User: The target is a bacterial ferrous iron transporter FeoA-like domain-containing protein.

Target sequence: MPVRLYDLIDGEIATVQSFTGDMELQSRLVEMGILPGIRIRRIKTAPMNGPIELKVRDYHVSLRQVDARNILINQ

Starting minibinder: SEEDRPMEPPPEDLTVPQAAAAVKFFIKEFKKNGAKVSDKDIEKTLAKLGYSKAQVKWLKRFLRQYFAQQ

Computed backbone of the complex, before any changes:
């Protein structure tokens, strides 16, 4: 089962569980509205290790794949 | 146990700016003091800053998870 948002397949939905990584990263994720307990949908991923488009609440955000490795999820 | 329980969604009245402000505040406190941030400190500070009880409960659980990893 996927453990990280990075491991989720495009089109899938998961609930944010927690973060890893440093304090600055976690602050940025919170500012984007990525919070533990919310559902998010991984929409698509740009080619050549490009950013991941996420649906968060009623809007979309762009997230680097390196940052997606620090978002733990559950389904 | 409480640690194994999935995080509930944030309270409906907790806005993204409010959550961000609380997180930034406690990140600064952690960097400045280098000490563990206690539950009491989190609860007391957030209550003084005007956060509701539901907001404090959710934020405390989130901040504990983060600080436990440090």
């Amino acid at each position: 089962m996927p453990v990280r948002l990075y491991d989720l397949i495009d089109g899938e939905i998961a609930t944010v569980q927690s973060f890893t990584g440093d304090m600055e990263l976690q602050s940025r994720l919170v500012e984007m509205g990525i919070l533990p307990g919310i559902r998010i949908r991984r929409i698509k991923t740009a080619p050549m290790n490009g950013p991941i488009e996420l649906k968060v609440r009623d809007y979309h955000v762009s997230l680097r794949q390196v940052d997606a490795r620090n978002i733990l999820i559950n389904q | 146990s409480e640690e194994d329980r999935p995080m509930e969604p944030p309270p409906e009245d907790l806005t993204v700016p409010q959550a961000a402000a609380a997180v930034k505040f406690f990140i600064k406190e952690f960097k400045k003091n280098g000490a563990k941030v206690s539950d009491k400190d989190i609860e007391k500070t957030l209550a003084k800053l005007g956060y509701s009880k539901a907001q404090v409960k959710w934020l405390k659980r989130f901040l504990r998870q983060y600080f436990a990893q440090q």

All structures and binding effects here are computed predictions, not measurements. What does the binder mutation Pro10Trp do?

Expert: Pro10 lies in a binder loop and rests against the target's Leu35 and Ile38. With tryptophan there, predicted binding is greatly reduced. The mutant cannot be placed reliably on the target, so its contacts are unknown. Proline's compact ring and rigid backbone may both matter here.

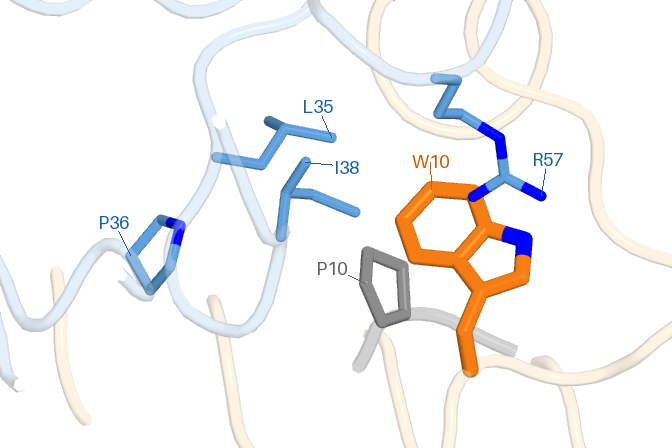
Pro10Trp, with the old side chain in gray, the new one in orange, and target residues Leu35, Pro36, Ile38 and Arg57 in blue. Only one of the repeated predictions is pictured each time, with dashes for its possible hydrogen bonds; a bond that most other predictions lack is treated as absent in the text.

User: What about Glu8Ala?

Expert: Glu8, in the same loop, only grazes the target's Pro36 and Gly37. The mutation is predicted to be neutral, so the starting design remains the running best. Alanine is just as peripheral, although the binder's Pro9 now meets target Gly37. The glutamate's charge seems to contribute little.

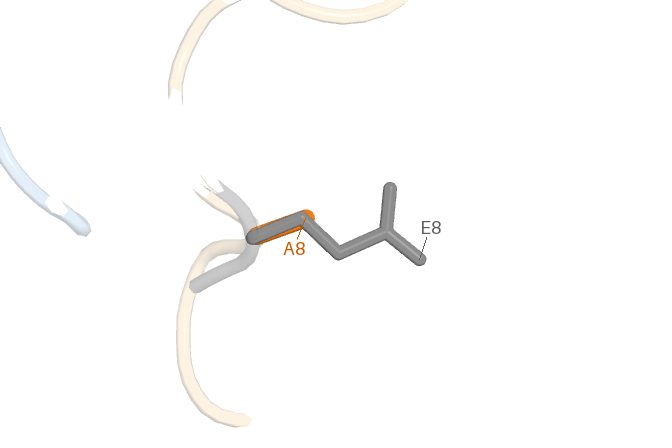
Glu8Ala, with no target residue near enough to be drawn.

User: How does Trp58Met fare?

Expert: Trp58, on the binder's third helix, lies against the target's Leu35 and Pro36. Predicted affinity decreases sharply, and the model finds no dependable binding arrangement. Methionine is also hydrophobic, but its thin, flexible chain probably cannot cover this target loop as a broad indole ring does.

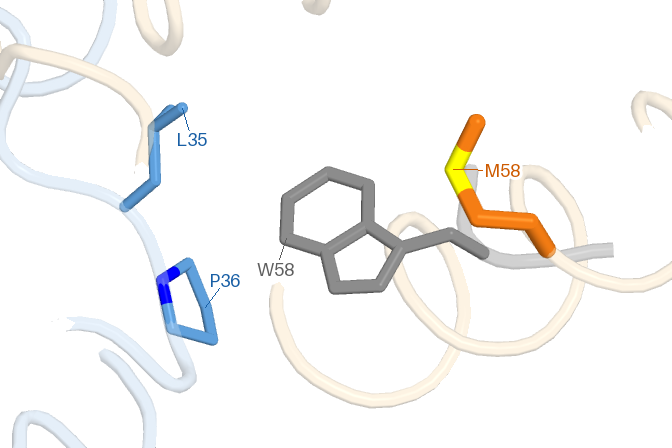
Trp58Met laid onto the earlier design's pose, beside target Leu35 and Pro36.

User: And Glu8Tyr?

Expert: The binder's Glu8 has only its glancing contact with target Pro36 and Gly37. Predicted binding is essentially unchanged, and the mutation is not kept. Tyrosine engages those residues no more closely. Elsewhere, binder Pro6 picks up target Asn74 while binder Pro10 loses target Leu35.

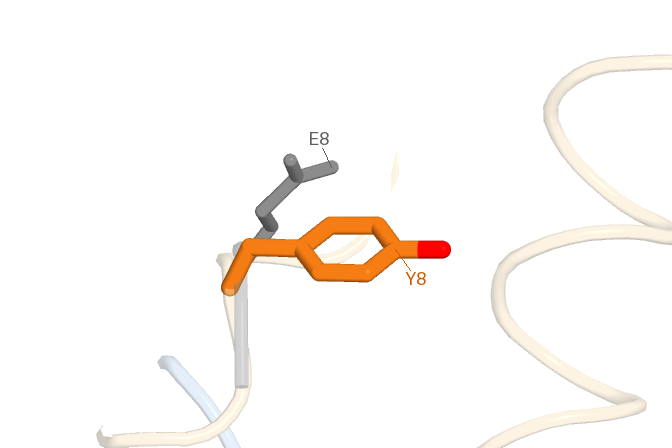
Glu8Tyr, with no target residue within drawing range.

User: What happens with Ile27Thr?

Expert: Ile27, on the binder's first helix, touches the target's Met23. This mutation is predicted to be beneficial, and the mutant becomes the running best. Threonine still touches Met23, and binder Phe67 now joins it, while the salt bridge from binder Lys31 to target Glu24 disappears. The smaller side chain may let Met23 settle more snugly between the binder's first and third helices.

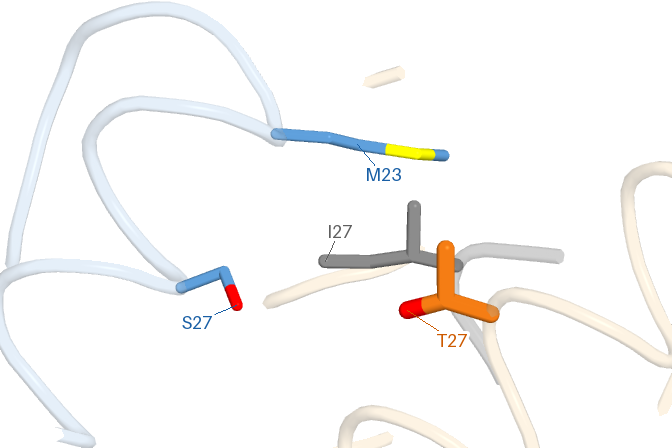
Ile27Thr beside target Met23 and Ser27.

User: With Thr27 carried forward, what does Val16Leu do?

Expert: Val16, on the first helix, sits against the target's Glu31 and Gly33. The mutant is less likely to bind, by the model. Leucine retains only Gly33, and binder Ala19 loses contact with target Leu35. Glycine allows a close approach, so a longer side chain may hold this end of the helix away from the target.

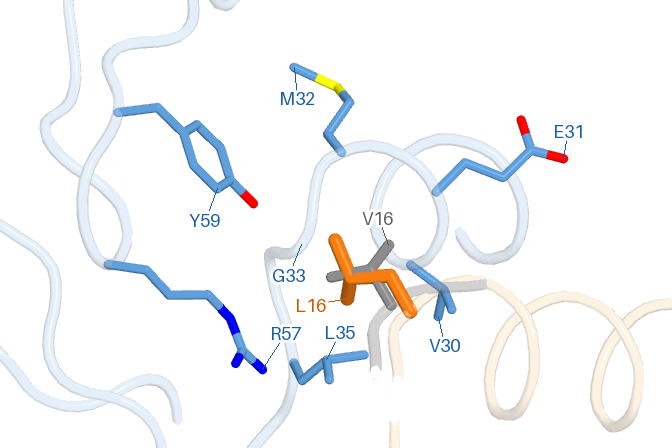
Val16Leu among target residues including Glu31, Gly33 and Leu35.

User: What about Tyr66His?

Expert: In the running best, Tyr66 on the third helix leans on the target's Met23 and Gln26. Histidine is predicted to diminish binding. It keeps Gln26 but trades Met23 for target Ser18 and Phe19, hydrogen bonding to the Phe19 backbone. Binder Gln69 meanwhile loses its hydrogen bonds to that backbone and to Gln26. The polar ring may be displacing a useful neighbor while giving up hydrophobic contact.

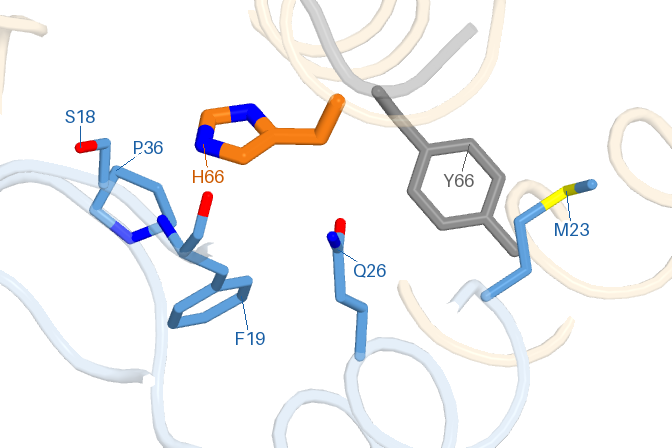
Tyr66His with target Ser18, Phe19, Met23, Gln26 and Pro36.

User: How does Glu8Pro compare?

Expert: The binder's Glu8 just brushes target Pro36 and Gly37. Predicted affinity stays about level, leaving the running best as it is. Proline makes the same marginal contact. Since alanine, tyrosine and proline are all tolerated, this side chain probably lies outside the working interface.

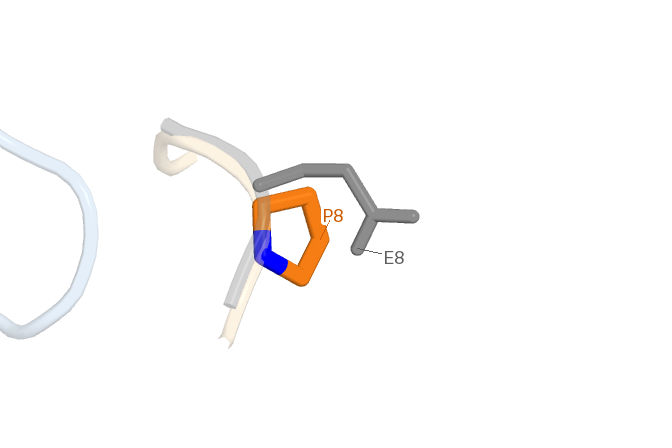
Glu8Pro, with no target residue close enough to show.

User: And Pro10Arg?

Expert: Binder Pro10 nestles against target Leu35 and Ile38. The mutation is predicted to be strongly deleterious, and no trustworthy pose emerges from which to read contacts. Arginine and tryptophan differ chemically, but both are large and release proline's backbone constraint, which suggests this nonpolar spot suits something small and rigid.

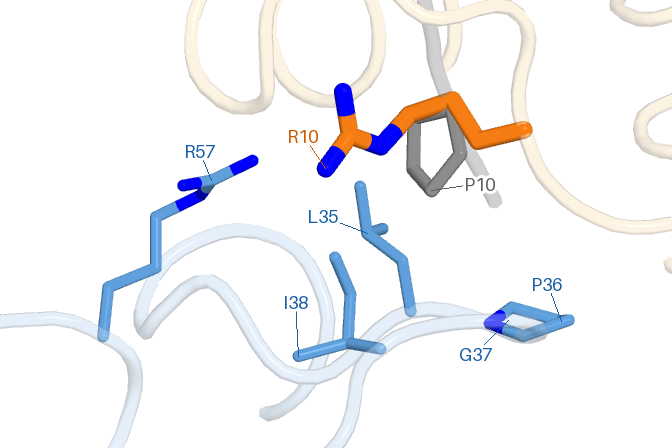
Pro10Arg near target Leu35, Pro36, Gly37, Ile38 and Arg57.

User: What does Val16Tyr do?

Expert: The binder's Val16 contacts target Glu31 and Gly33. Predicted affinity decreases steeply. Tyrosine keeps both contacts, reaches target Leu35 and hydrogen bonds to target Arg57 and Tyr59, so the contacts alone do not explain the result. As with leucine, extra bulk may disturb how the helix sits.

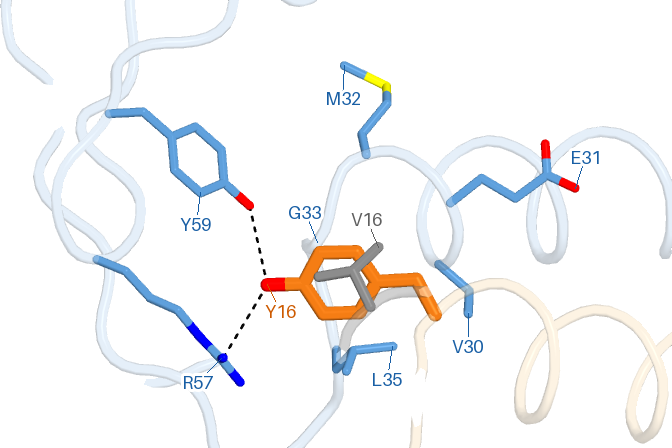
Val16Tyr with target residues including Glu31, Gly33, Leu35, Arg57 and Tyr59.

User: What happens with Tyr66Met?

Expert: Binder Tyr66 lies against target Met23 and Gln26. Predicted binding is improved, and this mutant, carrying both Thr27 and Met66, is the new running best. Methionine touches the same two residues. The salt bridge between binder Lys31 and target Glu24 returns, while binder Ala19 parts from target Leu35. A flexible, nonpolar chain plausibly molds to this surface better than a tyrosine or histidine ring.

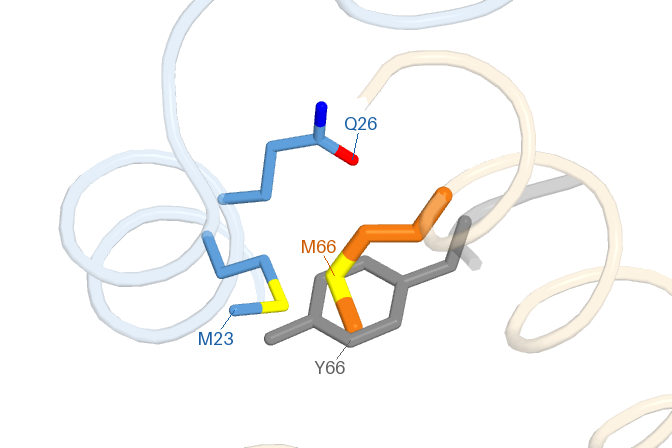
Tyr66Met beside target Met23 and Gln26.

User: On that background, what about Ile42Val?

Expert: Ile42, on the binder's second helix, makes no consistent contact with the target. The mutation is predicted to be neutral and is not carried forward. Valine makes no lasting contact either, and trimming one carbon here probably leaves the binding face intact.

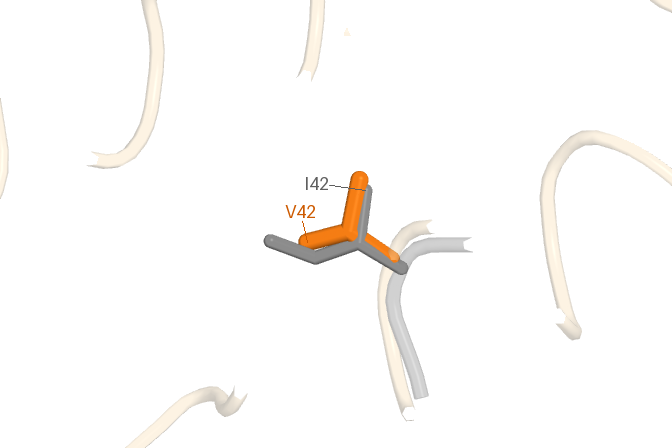
Ile42Val, with no target residue near enough to appear.

User: How does Lys24Arg fare?

Expert: Lys24, on the first helix, forms a salt bridge with the target's Glu31. Predicted binding is effectively unchanged, so lysine stays. Arginine forms the same bridge, suggesting that either positively charged group can serve.

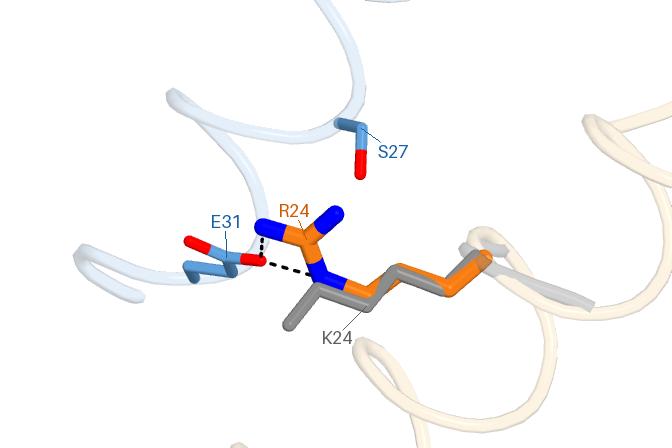
Lys24Arg with target Ser27 and Glu31.

User: And Phe30Tyr?

Expert: Phe30, also on the first helix, presses against target Met23. By the model, the mutant is about as likely to bind as the running best, which stands. Tyrosine keeps that contact, and its hydroxyl appears to add nothing. The bridge from binder Lys31 to target Glu24 is lost without evident cost.

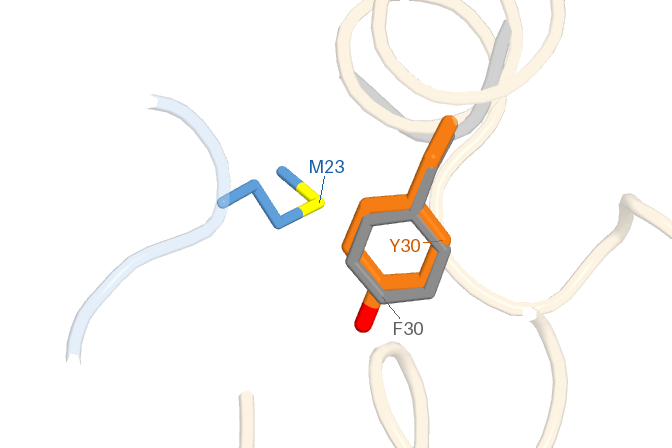
Phe30Tyr next to target Met23.

User: What does Val16Tyr do now that Met66 is present?

Expert: Binder Val16 still rests on target Glu31 and Gly33. The mutation is predicted to be deleterious, though by a smaller margin than on the earlier background. Tyrosine touches target Gly33, Arg57 and Tyr59 and hydrogen bonds to Arg57, but leaves Glu31. Predicted binding is reduced whether or not Glu31 is retained, which points toward size as the difficulty.

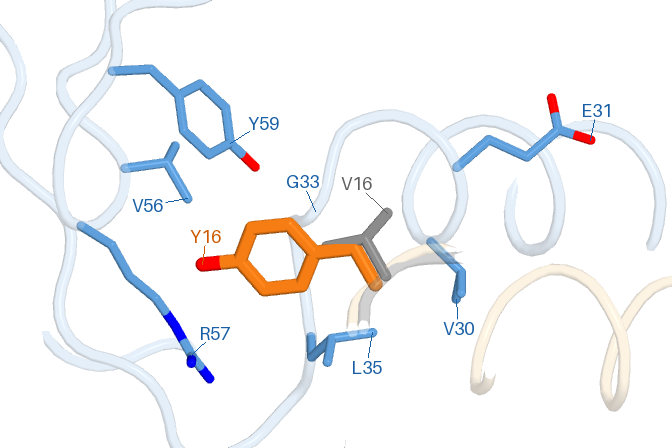
Val16Tyr among target residues including Glu31, Gly33, Arg57 and Tyr59.

User: What about Phe62Tyr?

Expert: Phe62, on the third helix, sits in a hydrophobic patch formed by the target's Phe19, Val30 and Pro36. Predicted affinity holds steady, and phenylalanine is retained. Tyrosine preserves those contacts and adds a hydrogen bond to target Gln26, while binder Ala19 regains target Leu35. The new bond may only repay the cost of taking the hydroxyl out of water.

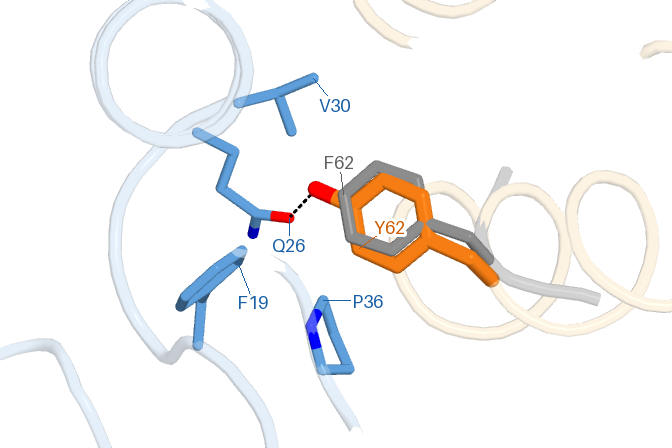
Phe62Tyr with target Phe19, Gln26, Val30 and Pro36.

User: How does Met66Leu compare?

Expert: The binder's Met66 touches target Met23 and Gln26. Leucine is predicted to be neutral, so methionine remains. It meets the same residues, although binder Lys31 loses its bridge to target Glu24. The position seems to suit a medium-sized, nonaromatic hydrophobic side chain, with no special need for sulfur.

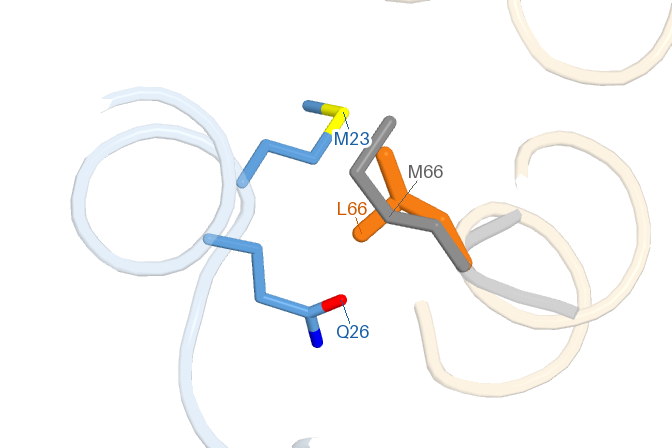
Met66Leu beside target Met23 and Gln26.

User: What happens with Lys31Asn?

Expert: Lys31, on the first helix, lies along target Met23 and pairs with target Glu24. Predicted binding is about the same, and the running best is unaltered. Asparagine only skims Met23 and cannot form the salt bridge. That pairing appears dispensable, perhaps because water competes well for both charges.

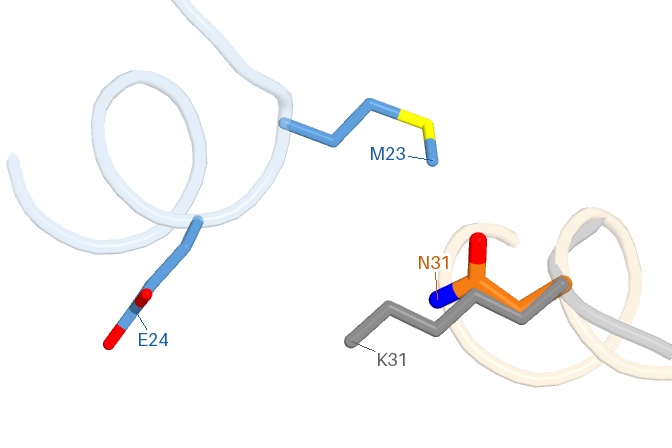
Lys31Asn with target Met23 and Glu24.

User: And Phe30Trp?

Expert: Binder Phe30 sets its ring against target Met23. The mutation is predicted to be neutral and is not adopted. Tryptophan contacts Met23 and gains no other partner, so each of the three aromatic side chains probably offers enough surface.

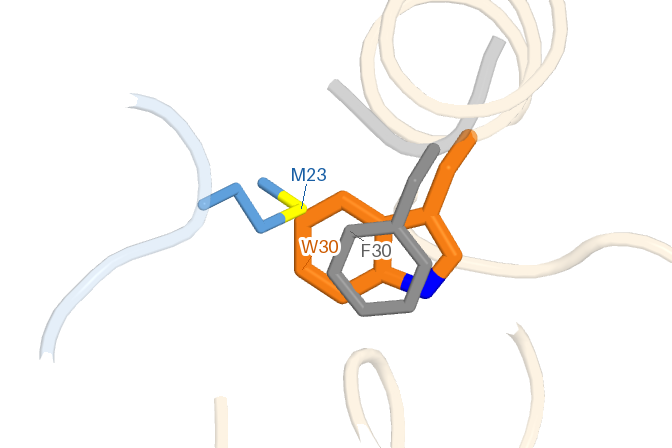
Phe30Trp next to target Met23.

User: Which design is best overall, and what does this target want from a binder?

Expert: The best design carries Ile27Thr and Tyr66Met. Its predicted binding is greatly improved over the start, and its interface is modelled with confidence.

Its sequence: SEEDRPMEPPPEDLTVPQAAAAVKFFTKEFKKNGAKVSDKDIEKTLAKLGYSKAQVKWLKRFLRQMFAQQ

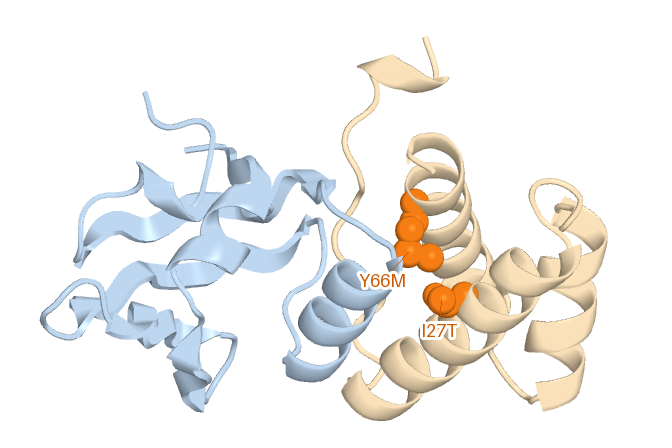
The whole final complex, with the target in pale blue, the binder in pale orange and the side chains changed by Ile27Thr and Tyr66Met as orange spheres.

The predictions favor a largely hydrophobic binding face that covers two areas. Around the target's Leu35 and Pro36 loop, they favor compact Pro10 against Leu35 and Ile38, broad Trp58 over Leu35 and Pro36, and phenylalanine or tyrosine at binder position 62 against Phe19, Val30 and Pro36. Nearby, the binder's small Val16 suits the close approach to target Gly33, and either lysine or arginine at position 24 pairs with target Glu31.

Around the target's Met23, they favor threonine over isoleucine at binder position 27 and methionine or leucine at 66, with phenylalanine, tyrosine and tryptophan about equal at 30. Binder Phe67 and Gln70 also touch Met23, and Gln69 hydrogen bonds to target Gln26 and the Phe19 backbone, though no mutant tests these three directly. Binder positions 8, 31 and 42 tolerate the substitutions tried.

The predictions argue against large side chains at binder positions 10 and 16, giving up the ring of Trp58 for methionine, and histidine at 66. On this surface, they appear to favor side chains of the fitting size and shape over additional hydrogen bonds.